Design review of a minibinder against an Atopobium minutum Fido domain-containing protein

Target sequence, possibly a single domain of the protein: MDIFTKRLVFDQEELDAVVESVLQLHDEVLASTDFLTYNAHRENEEDAVSSAAYSVFCVPCFDKRYATAINQIASFCVRLAKDHAFADGNKRTASMVPPAMIAYYSNGKCTLCINDDELYECIEGAATGQIDELAFAEILLSKIKMQ

Starting binder, 89 residues: SEEYIELLEFIQEFLIEIVEQGRELDEETFEAFIEYIEENFPDVYISEEEKEILSDMLKSILKFAKRHSKKAFKKFAKDVLKDFVEYLQ

Backbone model:
């Protein structure tokens, strides 16, 4: 799809798939960082991830934060970093989302080309309010390469 | 600002009631809900476009409520409606 001008519109099947994909990314984050798994998971992780996904991809657009797929991806990323769905690994999990969603919803025609540390710092800045969500979306847009 | 806080609380209670009764949000119920707001919140103006947004938003929240816990539903509804009420201001 054209991720620059169109919104993502999810049916329930795609909402469920996105939520499951985020939970899976979190498991990969925990595995790659040698976290102690005993306290790495919370009871209501799925509900919290679902809340973020519904807010961005299901609720009607009245806000510039959701005006295009890039805006939605940026907002979803910030919510995952801020909402503390997970006991640990929230920002690292959130950082995996923009590269994956940009590639997937562009049918592989777009790649997010940003340094991992730069992306992480942008996410942290957006999560703390130092970077506006719309400004974060513009940063992502500036780092997208088309084939 | 205090009127908008009361509006937010009213919309939340309306949704909780719909969920607890197992009712659908049909057009007649939504129109009655809007009429109540217009009568009881005189400084709140909701345009026709904003009414359509609110209708679709309430339906999305009720869809979430069918699939998630009551606690998750209440938190989700509060967060989404707070953003909408702020947008009205």

The site on this Fido domain-containing protein combined a helical surface, including target Q12, D16, D47, S50, S51, Y54, S55 and C58, with a loop bearing target V59, P60, F62 and R65. All structures and binding outcomes here were computed rather than measured, and may be mistaken.

The starting binder met this site with helices 3 and 4 and the loop between them. Binder F64 and F76 lay against target S51 and Y54, with binder H68 and A72 beside target D47. Binder I53, M57, D83, F84 and Y87 gathered around target F62. Salt bridges joined binder R67 to target D16 and binder D83 to target R65. Each design below added binder mutations to the best design so far, called the incumbent.

1. M57L/V80N was a better predicted binder than the start and became the incumbent. In helix 3, leucine kept the methionine's contacts with target V59 and P60 but no longer reached F62. In helix 4, N80 exchanged the valine's packing against target V59 for a hydrogen bond to target S55. Binder S69 also gained a hydrogen bond to target D47. The added polar pairing may have helped, though neither mutation was tested alone.

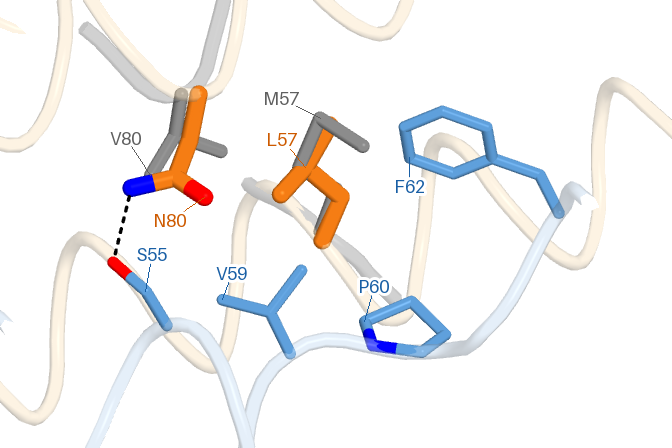
M57L/V80N near target S55, V59, P60 and F62, with old side chains in gray, new ones in orange and target residues in blue. Each close-up shows one of several predicted models, with close polar atoms joined by dashes; the description keeps to bonds found in a majority of the models.

2. A32D/I53K underperformed the incumbent in silico. Position 32, in helix 2, had no lasting contact with the target as either residue. In helix 3, lysine touched target F62 as isoleucine had. A flexible, charged side chain may have suited that ring less well than a compact hydrophobic one, but the aspartate could also have destabilized its own helix.

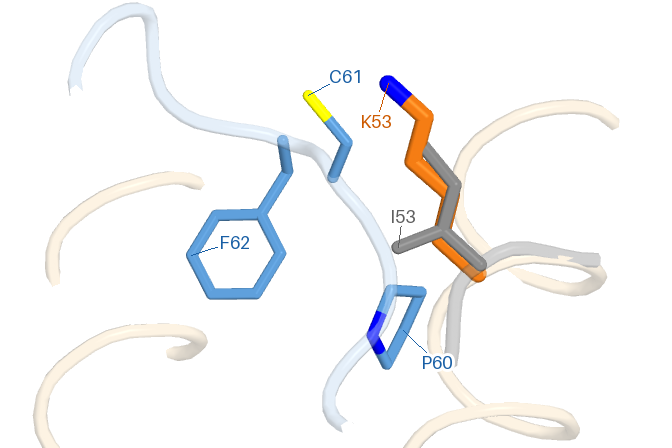
I53K beside target P60, C61 and F62.

3. R67N/N80Q was strongly disfavored by the calculation. Replacing the helix 3 arginine removed its salt bridge to target D16 and left only a glancing contact with target Q12. Q80 kept the hydrogen bond to target S55 and added packing against target S55 and V59. Elsewhere, binder F64 lost target S50, and binder S69 and A72 lost target D47. The missing salt bridge was a plausible cause, although the longer glutamine might also have shifted the binder.

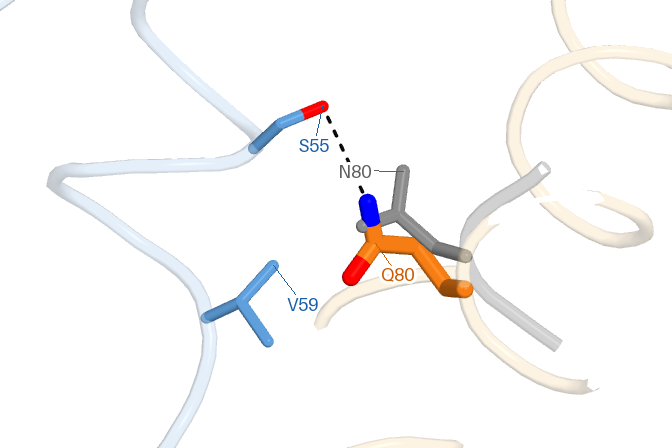
N80Q with target S55 and V59.

4. D56S/A72V gave a much poorer predicted binder. In the incumbent, D56 in helix 3 rested against target P60, and A72 in helix 4 against target D47. The variant could not be placed reliably on the target, so its contacts were unknown. A branched valine may have crowded the space that alanine occupied, but its effect could not be separated from that of the serine.

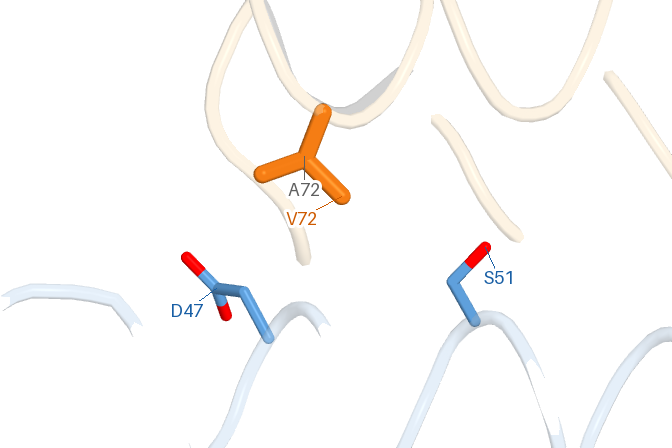
A72V near target D47 and S51.

5. H68S/F84W underperformed by a wide margin in silico. From the binder's loop, H68 had touched target D47, S50 and Y54 and hydrogen-bonded to that serine, while F84 in helix 4 had met target F62. No dependable complex emerged for the variant. Serine was probably too short to replace the histidine ring, and tryptophan may have been too bulky; either could have accounted for the loss.

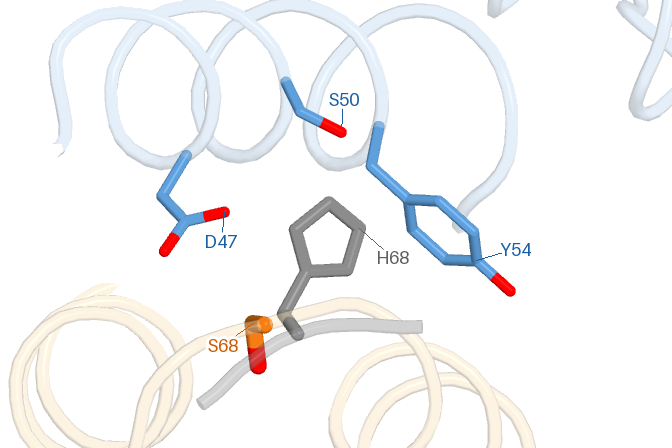
H68S with target D47, S50 and Y54.

6. The calculation heavily disfavored F64Q/A72L. The F64 ring in helix 3 had covered target S50, S51 and Y54, and A72 had sat against target D47. The mutations replaced an aromatic surface with a polar amide and put a larger hydrophobic group next to an acidic residue. Both were plausible liabilities, but the modelled placement was too uncertain to tell them apart.

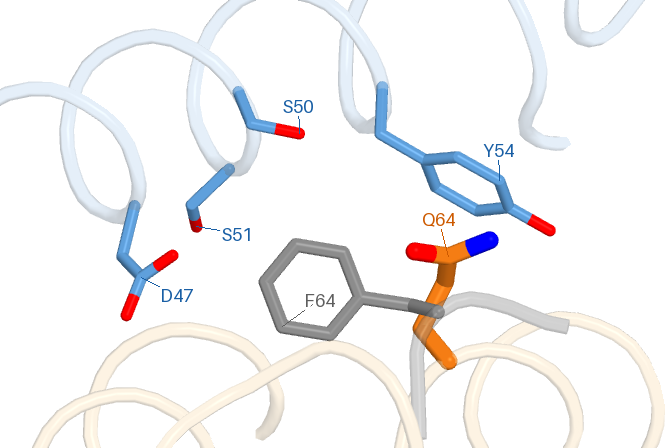
F64Q beside target D47, S50, S51 and Y54.

7. F64K was a far poorer predicted binder than the incumbent. This mutation alone left the binder without a well-defined position on the target. Lysine has a long aliphatic stem but ends in a charge and lacks a flat face, which suggested that the patch formed by target S50, S51 and Y54 preferred a broad hydrophobic ring.

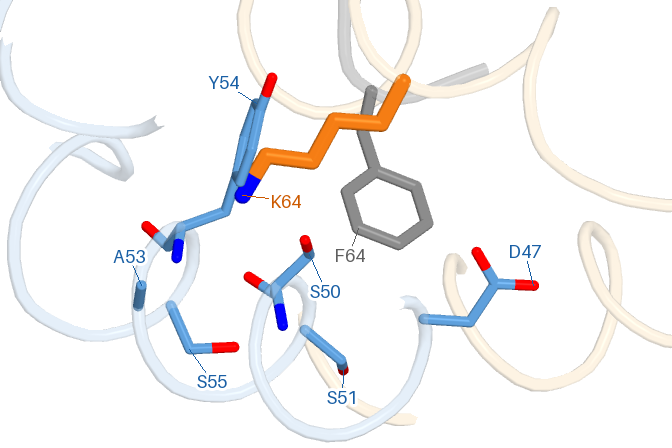
F64K laid onto the earlier design's pose, near target S50, S51, Y54 and S55.

8. K63R outperformed the incumbent in silico and was carried forward with M57L/V80N. The helix 3 lysine had simply leaned against target Q12, whereas arginine formed a hydrogen bond to it. Since the positive charge was unchanged, the gain probably came from the guanidinium group, whose reach and arrangement of donors suit a glutamine partner.

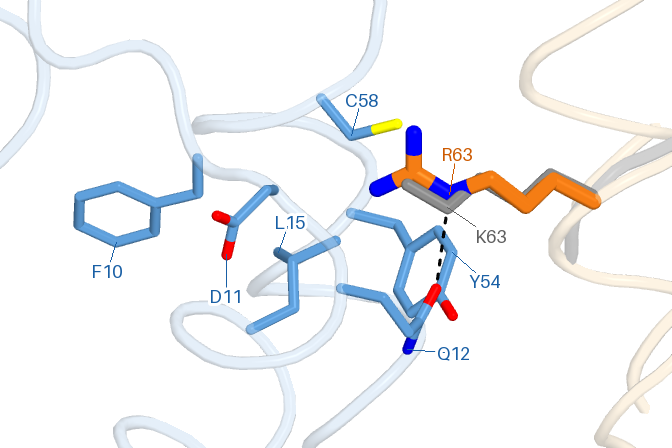
K63R with target Q12, L15, Y54 and C58.

9. A72L/F84R was strongly disfavored by the calculation. These helix 4 positions had contacted target D47 and F62, respectively, and the variant gave no trustworthy arrangement from which to read new contacts. Enlarging A72 had again accompanied a large loss, but again with a second mutation. Placing a charge in the largely hydrophobic group around target F62 could have been costly by itself.

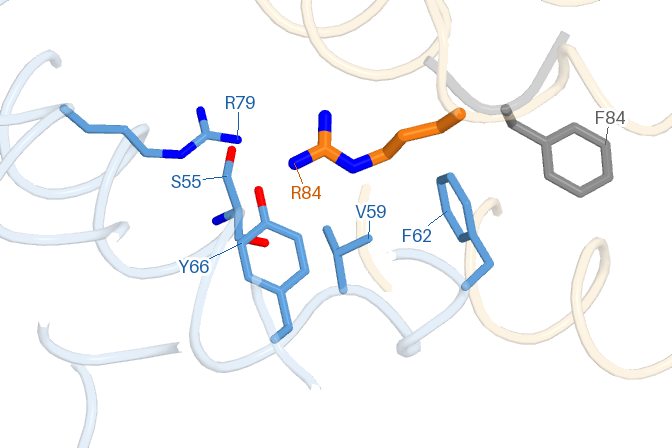
F84R laid onto the earlier design's pose, near target S55, V59, F62, Y66 and R79.

10. R63F/F64H produced a much poorer predicted binder. Its placement on the target was unresolved. A phenylalanine side chain could not supply the hydrogen bond that R63 had made to target Q12, and histidine offered a smaller, more polar ring to target S50, S51 and Y54. The result fitted a preference for phenylalanine at binder position 64 without isolating it.

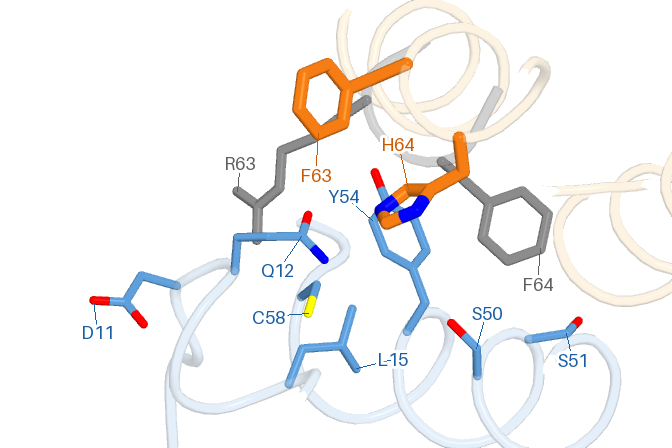
R63F/F64H near target Q12, L15, S50, S51 and Y54.

11. Y87V greatly underperformed the incumbent in silico. Both residues, near the end of helix 4, touched target F62, so the contact pattern did not explain the loss. Valine presumably offered that ring less surface than tyrosine did, and its branching close to the backbone is also less favorable in a helix.

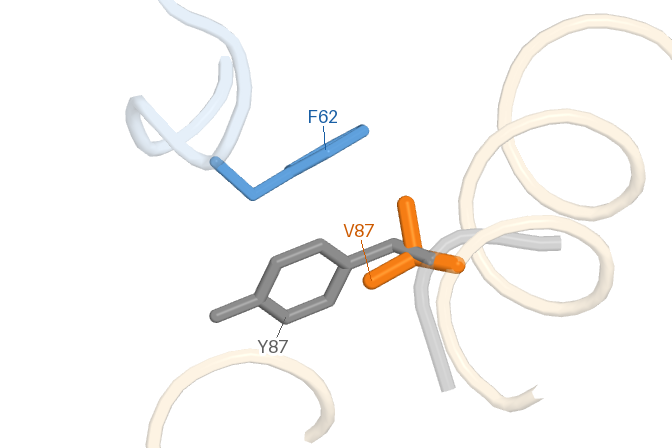
Y87V beside target F62.

12. I53F was also heavily disfavored by the calculation. Phenylalanine kept the isoleucine's contact with target F62, but binder D83 lost its own contact with that ring. The larger side chain may have disturbed the shared packing. Together with the design containing I53K, this suggested that position 53 needed a compact aliphatic shape, and that merely reaching target F62 was not enough.

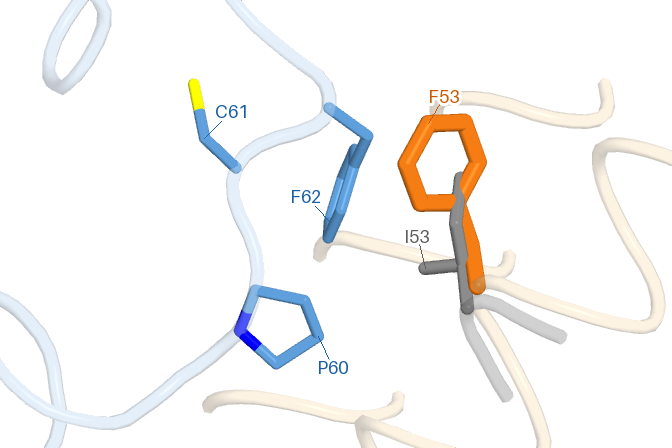
I53F with target P60, C61 and F62.

13. A72Q was a far poorer predicted binder. Alanine had fitted against target D47, whereas the glutamine variant had no reliable bound arrangement. This time the loss belonged to position 72 alone. Because the valine and leucine designs had fared similarly, lack of room was the simplest inference covering both polar and hydrophobic replacements.

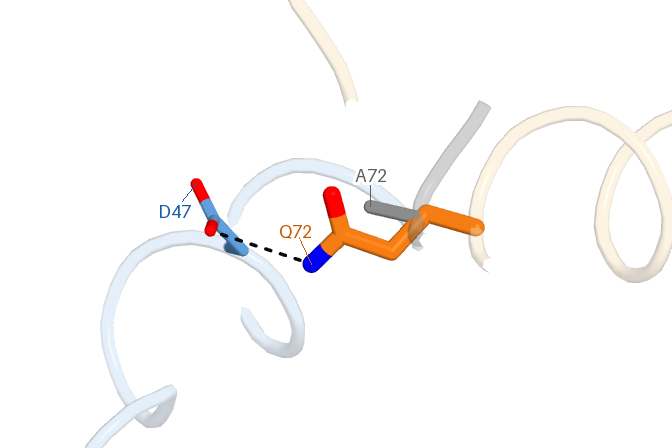
A72Q next to target D47.

14. S69N underperformed sharply in silico. Serine in the binder's loop had hydrogen-bonded to target D47, and asparagine did so too, leaving the outcome unexplained by the contacts. The longer side chain may have needed a less favorable loop geometry to make that bond.

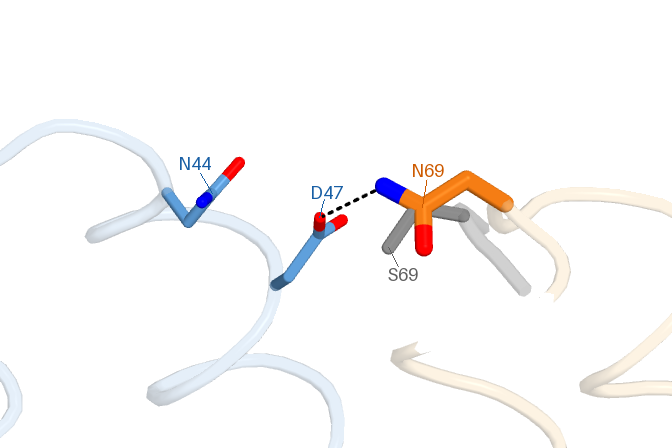
S69N near target N44 and D47.

15. D56K/S60V was favored by the calculation, and both helix 3 mutations joined the incumbent. Lysine lay against target P60 as aspartate had. Valine gave up the serine's hydrogen bond to the backbone of target C58 and instead nestled against target C58 and V59. Hydrophobic packing may have suited this nonpolar stretch better, and lysine may have complemented the target's overall negative charge. Neither mutation could be credited separately.

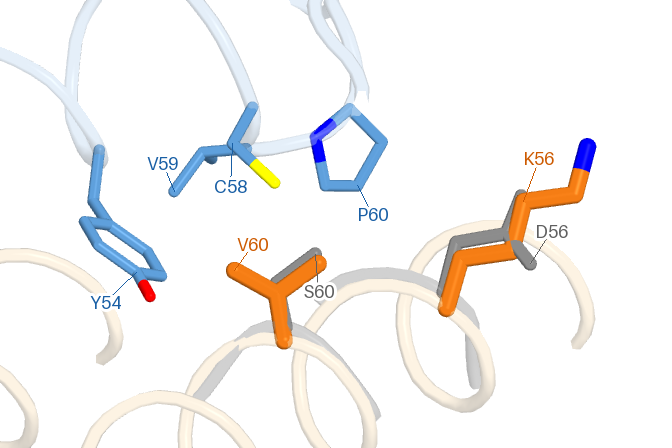
D56K/S60V with target Y54, C58, V59 and P60.

16. L57V/R67M made a much poorer predicted binder. The shorter valine retained target P60 but lost target V59, and binder I53 slipped out of contact with target P60. Methionine gave up the arginine's contact with target Q12 and its salt bridge to target D16, only grazing target Y54. Both designs that removed R67 thus fared badly, consistent with a useful salt bridge, though each carried another mutation.

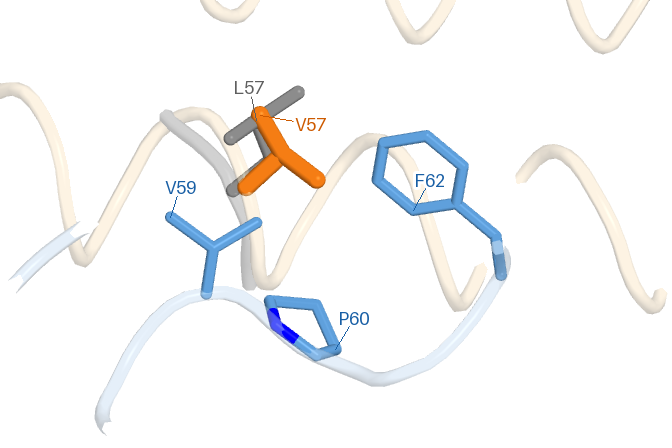
L57V beside target V59, P60 and F62.

17. F33L performed about as well as the incumbent in silico and was not carried forward. Neither side chain at this helix 2 position made a persistent contact with the target. Exchanging one hydrophobic residue for another away from the interface appeared to be tolerated.

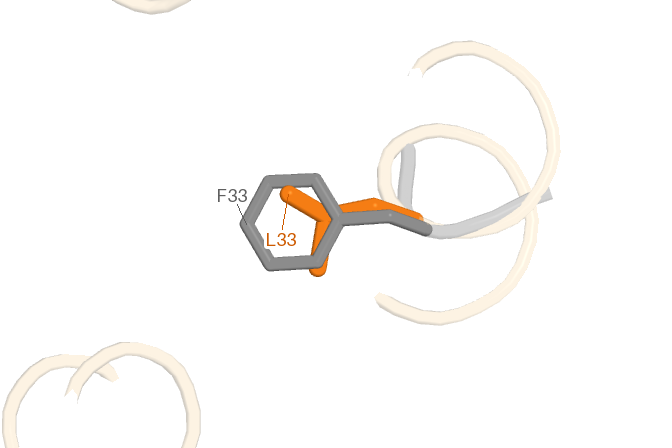
F33L in the binder, with no target residue close enough to be drawn.

The best design overall was design 15, which carried D56K/M57L/S60V/K63R/V80N relative to the start. It was a far better predicted binder than the starting design, and its interface was modelled with confidence.

Final binder sequence: SEEYIELLEFIQEFLIEIVEQGRELDEETFEAFIEYIEENFPDVYISEEEKEILSKLLKVILRFAKRHSKKAFKKFAKDNLKDFVEYLQ

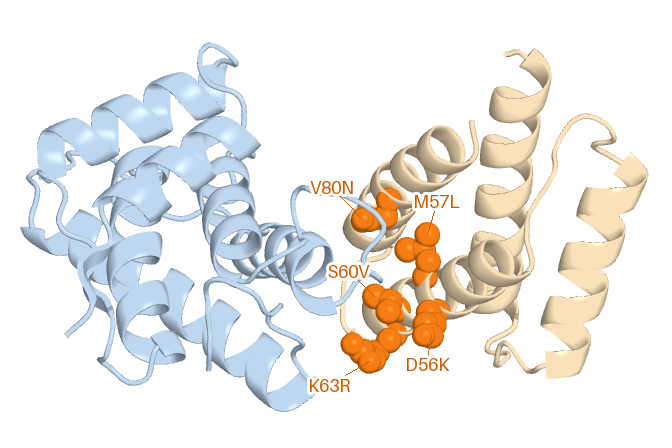
The whole final complex, with the target in pale blue, the binder in pale orange and the side chains that differ from the start as orange spheres.

On the target's helical surface, the predictions favored a hydrophobic aromatic ring at binder position 64, lying over target S50, S51 and Y54. Binder H68 and F76 flanked it, although the former was changed only in a pair and the latter never. Next to target D47, they favored small residues: serine at binder position 69 and alanine at 72. Arginine was preferred to lysine at binder position 63, where it hydrogen-bonded to target Q12. Support for binder R67 opposite target D16, and for binder N80 opposite target S55, came only from paired mutations.

Along target C58, V59 and P60, the favored design placed the aliphatic binder residues L57 and V60, with K56 alongside, each also introduced as part of a pair. Around target F62, the predictions favored compact binder I53 and aromatic Y87, with less direct evidence for binder F84. Binder D83 kept its salt bridge to target R65 but sat near the like-charged target D63, a possible repulsion that went untested.

The changes to avoid, by these predictions, were a charged or polar replacement for binder F64, extra bulk at binder positions 53, 69 or 72, a small branched residue in place of binder Y87 and, more tentatively, removal of binder R67. Keeping a contact did not guarantee keeping predicted affinity: I53F, S69N and Y87V each still reached the same target partner, and each was strongly disfavored.